Engineer: The target is a bacterial antibiotic biosynthesis monooxygenase: MHSSQTGTQPVTVVITCTIQPDKLELARRELRAVIRQVMALEPACLGIRVHEDARAPNRWLIVEQWASEAAFTGPHMQQPHMQAFMQTAQTFLDGQADFGFWHETLAT

The starting binder is a nanobody: EVQLVESGGGVVQPGRSLRLSCAASGFKLMGIFAHWVRQAPGKGLEWIGYIAAFDYTKYNPSLKSLVTISRDDSTNTLYLQMNSLRAEDTAIYYCAKADGLDSSADPLAYIDYWGKGTLVTVSS

Computed backbone of the complex, before any changes:
């Protein structure tokens, strides 16, 4: 077994976005469907947690754990289910999503 | 095979606008961090901006008012629109893709594939 130390560094991907208010149920359905496919087909995804803002449920915070940043930015984005989801998301997003990459330093 | 091919360069007069294209093959541009970078004669690389998933864009603050990055998913093509061109905009313009994003503000650090570039000369 020969792998780079950097190829095994997990990363937390934090995504924030706003959903068009009249599209919220559509967005919830589409997100659940794509997450099911990600978890079934992409072993590099270690978990996904979806949050709606407590005062504005159309404001979302999505926290994802991935085996590496490269797995997220490369193969994940090329999956047919992600490509289809991103095309549909253009119809329900209000503006742009924002992305960040983080390293977890403490968990209890 | 991953390929990025820039086009649309040439000689343009000051004050004019120009749109550059970057045709991508071997992967889908939608979802990746796709960059434009330029290099003026005798200068280092200057990052222009990127487009990412869900049409998120980020620009070099010094160029933000002059440039727009867009993507056509049906043709898998990245675009750079440049307005009000000046002589100092003379450069080789590259498109590039990244396998990560450095939040420390060095966006070039994660570029893993570069196009060959297209020359833009702004000259009267």
């Amino acid at each position: 077994m020969h792998s780079s130390q950097t190829g095994t560094q997990p990363v937390t991907v934090v995504i924030t976005c706003t959903i068009q208010p009249d599209k919220l149920e559509l967005a919830r359905r589409e997100l659940r469907a794509v997450i099911r496919q990600v978890m079934a087909l992409e072993p590099a995804c270690l978990g996904i947690r979806v949050h709606e803002d407590a005062r504005a449920p159309n404001r979302w915070l999505i926290v994802e754990q991935w085996a590496s940043e490269a797995a997220f930015t490369g193969p994940h984005m090329q999956q047919p289910h992600m490509q289809a989801f991103m095309q549909t998301a253009q119809t329900f997003l209000d503006g742009q999503a924002d992305f960040g990459f983080w390293h977890e330093t403490l968990a209890t | 095979e991953v390929q990025l091919v820039e086009s649309g360069g040439g000689v343009v007069q000051p004050g004019r606008s120009l749109r550059l294209s970057c045709a991508a093959s071997g992967f889908k541009l939608m979802g990746i961090f796709a960059h434009w970078v330029r290099q003026a004669p005798g200068k280092g690389l200057e990052w222009i901006g990127y487009i990412a998933a869900f049409d998120y864009t980020k620009y070099n603050p010094s160029l933000k008012s002059l440039v727009t990055i867009s993507r056509d998913d049906s043709t898998n093509t990245l675009y750079l629109q440049m307005n009000s061109l000046r002589a100092e905009d003379t450069a080789i313009y590259y498109c590039a893709k990244a396998d990560g994003l450095d939040s420390s503000a060095d966006p070039l650090a994660y570029i893993d594939y570069w196009g060959k570039g297209t020359l833009v000369t702004v000259s009267s």

Numbering is sequential along each chain. How does it sit?

Analyst: Every structure and outcome here is a computed prediction, not a laboratory measurement. In CDR2, binder F54 nestles among target F85, M86, A89, L93 and A97, while its neighbors meet target M77 and the stretch from Q96 to F99. CDR1 lies against the target's helical Q78, Q83, M86 and Q87, and CDR3 reaches target E69, T73 and F101.

Engineer: Binder K28 in CDR1 touches target Q83 and makes a backbone hydrogen bond to Q78. Binder Y56 in CDR2 hydrogen-bonds to target D98. What does K28E+Y56F do to affinity?

Analyst: It reduces predicted affinity, and no reliable pose emerges. Losing the hydroxyl or reversing the charge could be responsible.

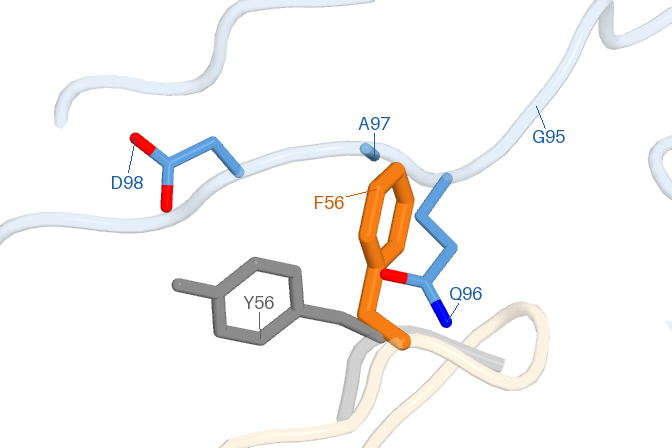
Y56F is overlaid on the earlier pose near target Q96 and D98, with the old side chain gray, the new one orange and target residues blue. Here and below, any dashes link polar atoms that lie close in one sampled model; a bond that most other predictions lack is treated as absent in the text.

Engineer: Binder D55 in CDR2 has a backbone hydrogen bond to target Q96, and binder G100 in CDR3 grazes target E69 and T73. If we make D55F+G100Y, do we lose affinity?

Analyst: No, we are predicted to gain it, and this becomes the running best. F55 rests against target Q90 and Q96, and Y100 against target A70 and T73. Binder F54 gains a backbone-to-backbone bond with target A97, though CDR1 loses some contacts. Both rings probably cover surface that the smaller residues leave open, but their contributions cannot be separated.

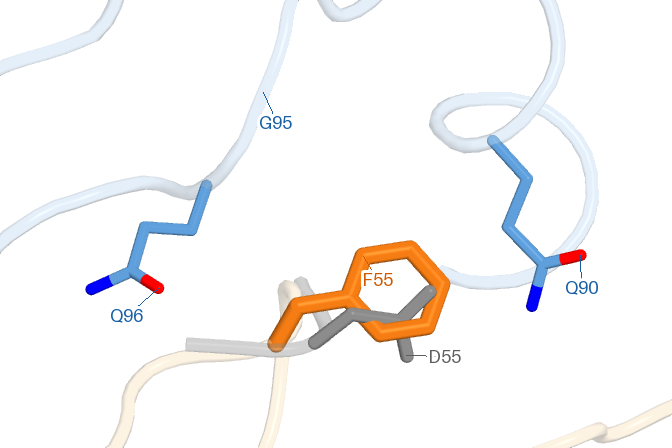
D55F is shown with target Q90, G95 and Q96.

Engineer: Next to that Y100, binder D99 only brushes target T73, G74 and Q78. Is the D99E+Y100S variant stronger or weaker than the running best?

Analyst: Far weaker in the prediction, with no dependable pose. Serine probably cannot replace the ring's packing, though the longer acid may also hurt.

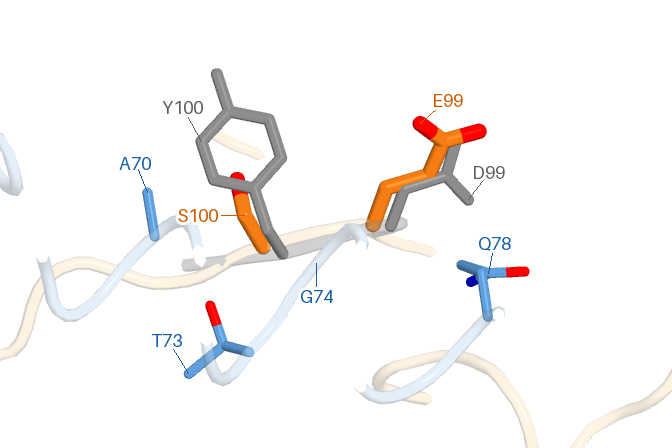
D99E+Y100S is shown with target A70, T73, G74 and Q78.

Engineer: Binder F55 lies against target Q90 and Q96. What does F55G alone do?

Analyst: It sharply reduces predicted affinity and leaves the placement uncertain. This single mutation shows that the position matters, probably because glycine removes the packing and loosens the loop.

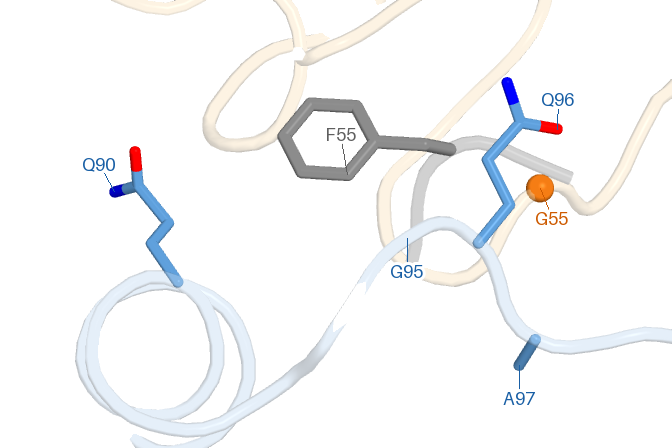
F55G is shown with target Q90, Q96 and A97.

Engineer: In CDR3, binder D102 touches target T6, hydrogen-bonds to the backbone of G7 and sits near the like-charged E69. Binder S103 hydrogen-bonds to that glutamate. Do we lose affinity with D102E+S103D?

Analyst: Yes, predicted affinity falls steeply, without a settled pose. Replacing a hydrogen-bond donor with another acid beside target E69 plausibly adds repulsion.

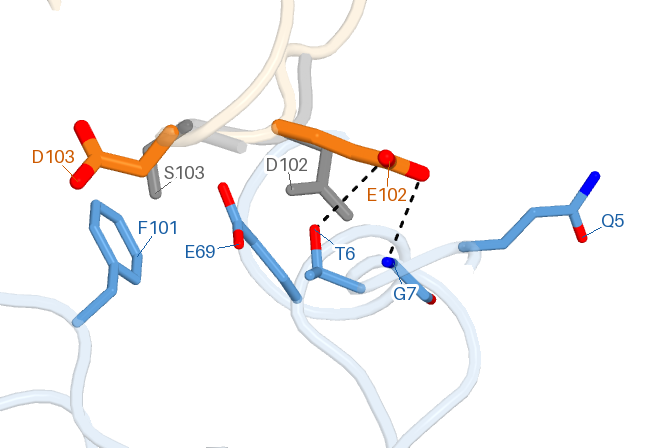
D102E+S103D is shown with target T6, G7 and E69.

Engineer: Binder Y100 covers target A70 and T73, while binder Y110, also in CDR3, skims target T6. Is Y100M+Y110H stronger or weaker?

Analyst: Much weaker, as modelled, and the pose is unresolved. Flexible methionine may be a poor substitute for the ring, but Y110H could share the blame.

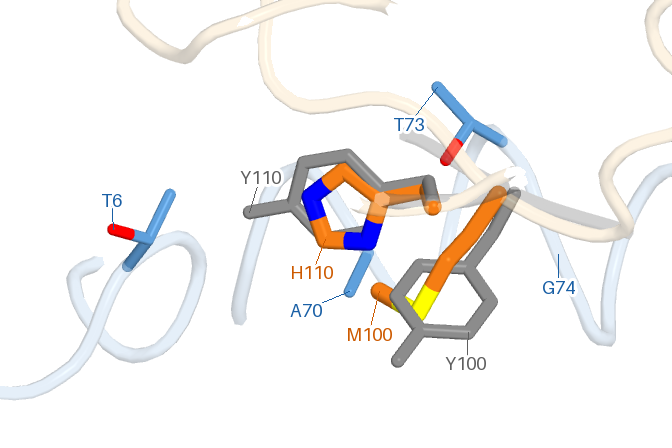
Y100M+Y110H is overlaid on the earlier pose near target T6, A70 and T73.

Engineer: Binder T57 in CDR2 lightly touches target Q96, and binder D102 meets target T6 and G7 near E69. What does T57Y+D102T do to affinity?

Analyst: It greatly reduces expected affinity, with no trustworthy pose. Any relief of repulsion seems outweighed, perhaps by a lost bond to target G7 or by tyrosine's bulk.

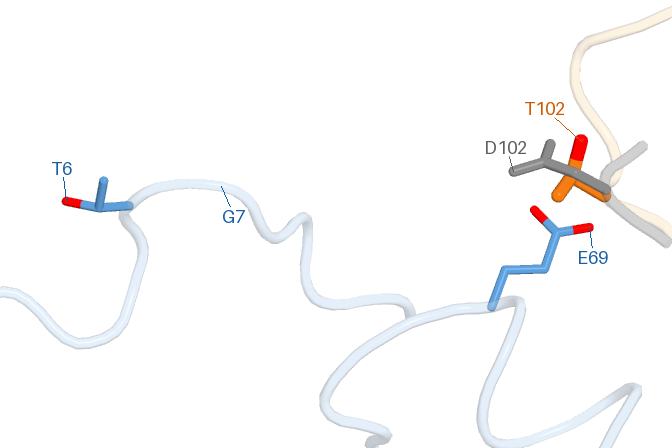
D102T is shown with target T6, G7 and E69.

Engineer: Binder F33 in CDR1 leans on target T73, and binder S104 in CDR3 just reaches target T6. If we make F33L+S104F, do we lose affinity?

Analyst: Yes, computed affinity falls a long way, and the binder has no clear placement. Leucine may underfill the space by target T73, or the new ring may crowd CDR3.

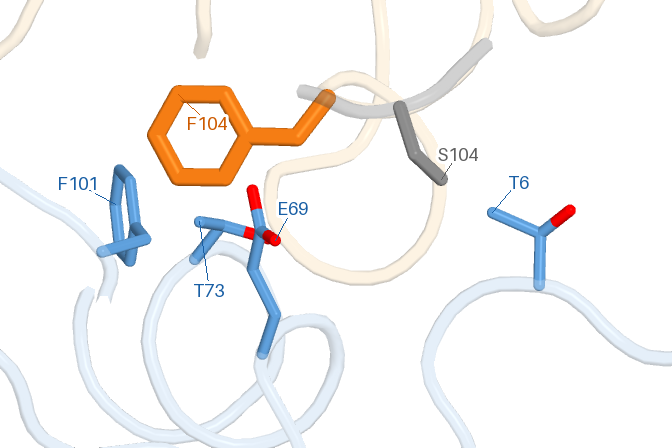
S104F is overlaid on the earlier pose near target T6, E69, T73 and F101.

Engineer: Binder F55 still contacts target Q90 and Q96, and binder Y100 target A70 and T73. Is F55Y+Y100A stronger or weaker?

Analyst: It is predicted to be far weaker, with no convincing pose. Shrinking Y100 again accompanies a loss, which suggests missing packing, although the added hydroxyl at 55 is not tested alone.

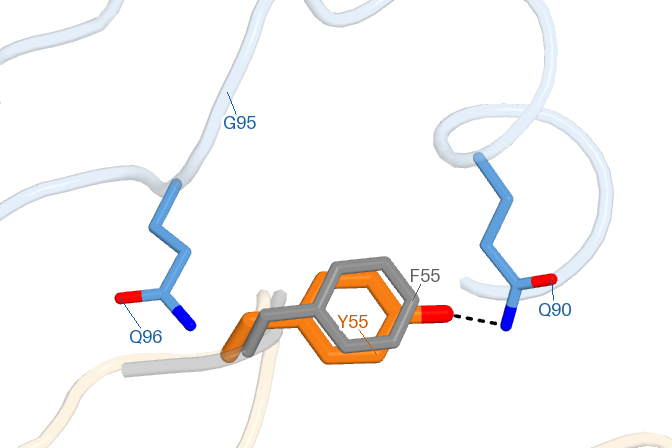
F55Y is shown with target Q90, G95 and Q96.

Engineer: In CDR1, binder M30 lies along target M86 and Q87, and binder I32 grazes target Q78. What does M30E+I32K do?

Analyst: It reduces predicted affinity severely, and no firm pose remains. Both mutations put charges in place of hydrophobic side chains, and burying an acid against target M86 would probably be costly.

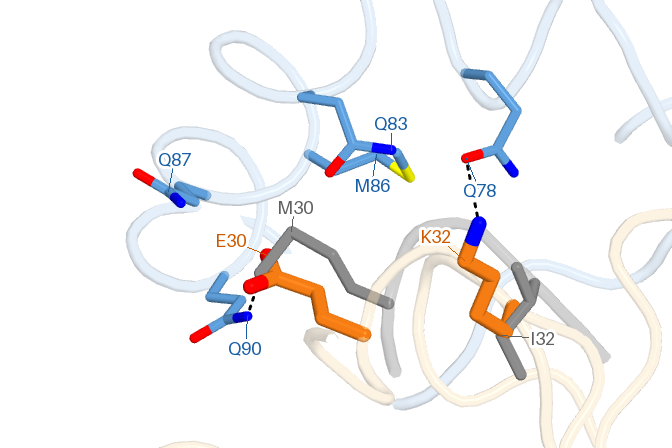
M30E+I32K is shown with target Q78, M86 and Q87.

Engineer: Binder A52 in CDR2 has no consistent target contact, while binder Y100 sits on target A70 and T73. Do we lose affinity with A52F+Y100L?

Analyst: No, the prediction is a gain, and both mutations join the running best. F52 reaches target F99, L100 settles against target E69 and A70, and the earlier CDR1 contacts return. The new contact between aromatic rings is a plausible cause, so leucine itself need not be an improvement.

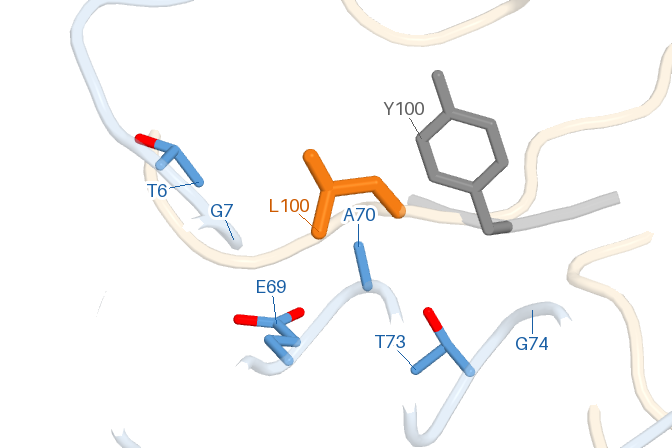
Y100L is shown with target E69, A70 and T73.

Engineer: Binder F54 is surrounded by target F85, M86, A89, L93, A97 and F99, and binder L100 meets target E69 and A70. Is F54Y+L100I stronger or weaker than the running best?

Analyst: Far weaker by prediction, without a reliable pose. That hydrophobic pocket probably offers a hydroxyl neither room nor a partner, though isoleucine's shape may contribute.

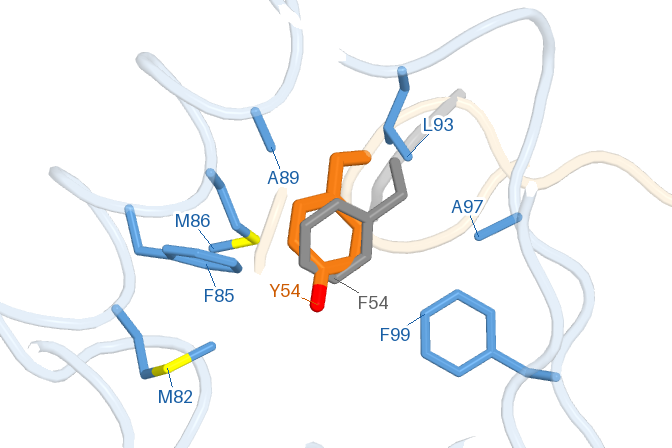
F54Y is shown with target F85, M86, A89, L93, A97 and F99.

Engineer: Binder D99 now has a backbone hydrogen bond to target T73, with binder L100 still on target E69 and A70. What does D99I+L100V do to affinity?

Analyst: It leaves predicted affinity about the same, so the running best stands. I99 keeps the backbone bond and adds packing on target T73, while V100 touches target T6, G7, E69 and A70. The acid at 99 seems dispensable here, and the extra contacts bring no evident benefit.

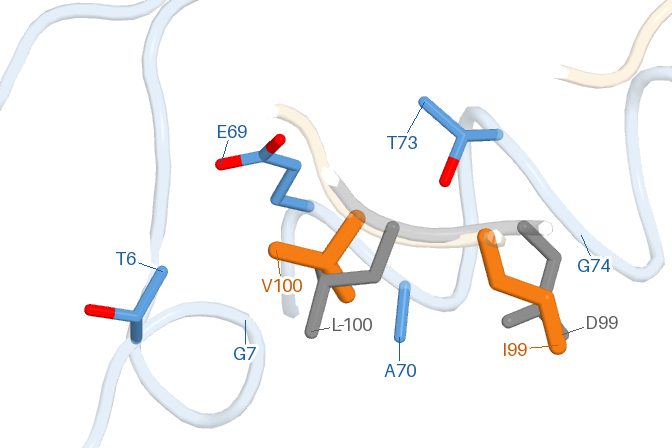
D99I+L100V is shown with target T6, G7, E69, A70 and T73.

Engineer: Binder F52 and Y56 both contact target F99, and Y56 also touches target D98. If we make F52Y+Y56L, do we lose affinity?

Analyst: Yes, modelled affinity falls heavily, and the pose becomes uncertain. A hydroxyl at 52 may be hard to bury, or leucine may fit poorly against the target strand.

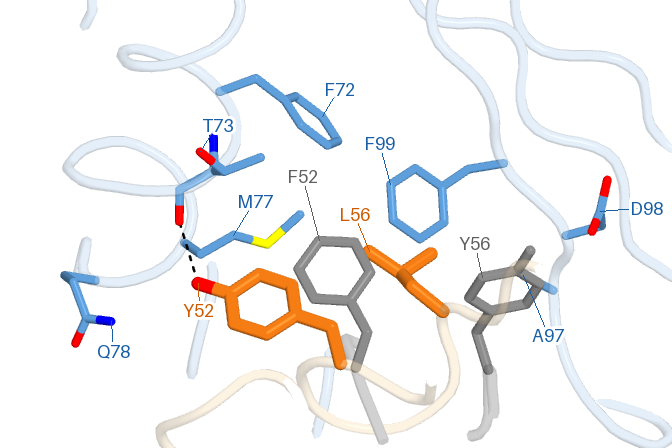
F52Y+Y56L is shown with target T73, M77, D98 and F99.

Engineer: Binder Y56 lies on target D98 and F99, whereas binder A98 in CDR3 makes no lasting target contact. Is Y56S+A98S stronger or weaker?

Analyst: Far stronger in the prediction, making it the running best. S56 hydrogen-bonds to the backbone of target A97 and still touches F99. Binder S98 has no stable contact either, and binder K28 loses its hold. The small serine probably lets CDR2 fit closely against the target backbone, but an indirect effect of A98S remains possible.

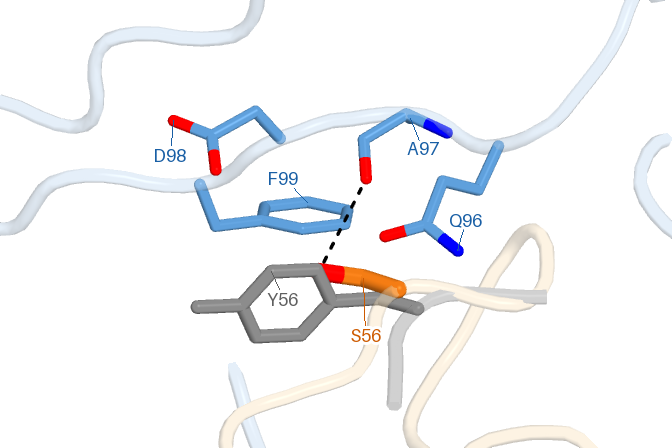
Y56S is shown with target A97, D98 and F99.

Engineer: Binder L100 now touches target G7, E69 and A70. What does L100Y do to affinity?

Analyst: It raises predicted affinity and is carried forward. Y100 covers target A70 and T73. Binder F52 also reaches T73, binder F54 adds target M82, and binder G31 makes a backbone bond to target Q78, although CDR3 gives up some backbone bonds. This single mutation favors tyrosine over leucine here, probably because its broad ring suits the helix surface.

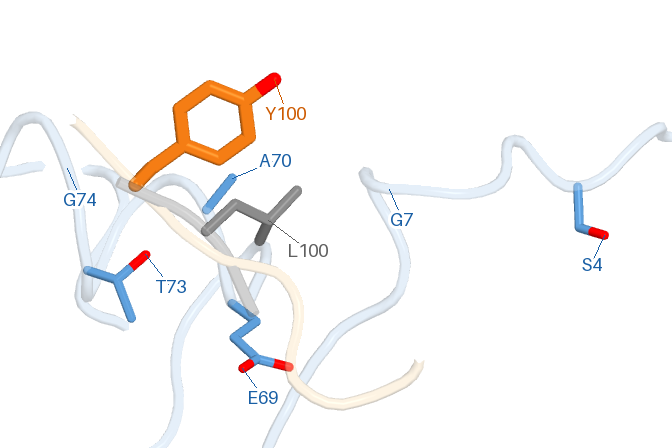
L100Y is shown with target G7, E69, A70 and T73.

Engineer: Binder F55 rests on target Q90, with a backbone bond to Q96. Binder S56 bonds to target A97 and touches F99. Do we lose affinity with F55G+S56Y?

Analyst: Yes, predicted affinity falls, so neither is kept. G55 only brushes target Q96, and Y56 lies on target D98 and F99 without serine's hydrogen bond. Binder T57 also loses its bonds to target Q96, suggesting that this stretch of CDR2 works as a unit.

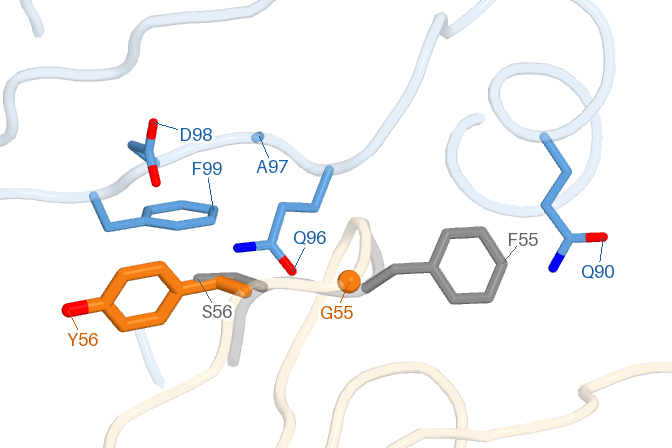
F55G+S56Y is shown with target Q90, Q96, A97, D98 and F99.

Engineer: Which design is best overall?

Analyst: The one carrying A52F+D55F+Y56S+A98S+G100Y has a confidently modelled interface and is predicted to bind far better than the start. Its sequence is: EVQLVESGGGVVQPGRSLRLSCAASGFKLMGIFAHWVRQAPGKGLEWIGYIFAFFSTKYNPSLKSLVTISRDDSTNTLYLQMNSLRAEDTAIYYCAKSDYLDSSADPLAYIDYWGKGTLVTVSS

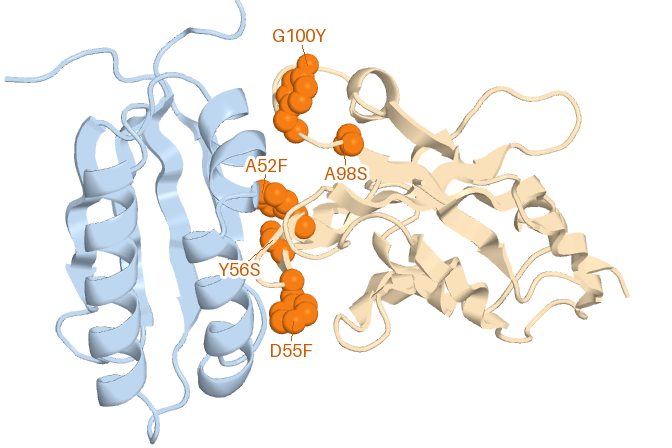
The whole final complex shows the target in pale blue, the binder in pale orange and side chains that differ from the start as orange spheres.

Engineer: What does this target want from a binder?

Analyst: The predictions favor an interface built on CDR2 phenylalanines: F54 in the hydrophobic pocket around target F85, M86 and L93, F52 against target T73, M77 and F99, and F55 over target Q90. Beside them they favor small polar side chains, with binder S56 bonding to the backbone of target A97 and binder T57 to target Q96.

On the flanks, the favored design has tyrosine at binder 100 over target A70 and T73, a hydrogen-bond donor at binder 103 for target E69, and the hydrophobic binder M30 and F33 against the target helices.

The clearest thing to avoid is glycine at binder 55. Less certainly, because those mutations come in pairs, the predictions disfavor hydroxyls on the rings at binder 52 and 54, very small residues at 100, charges at 30 and 32, and another acid beside target E69.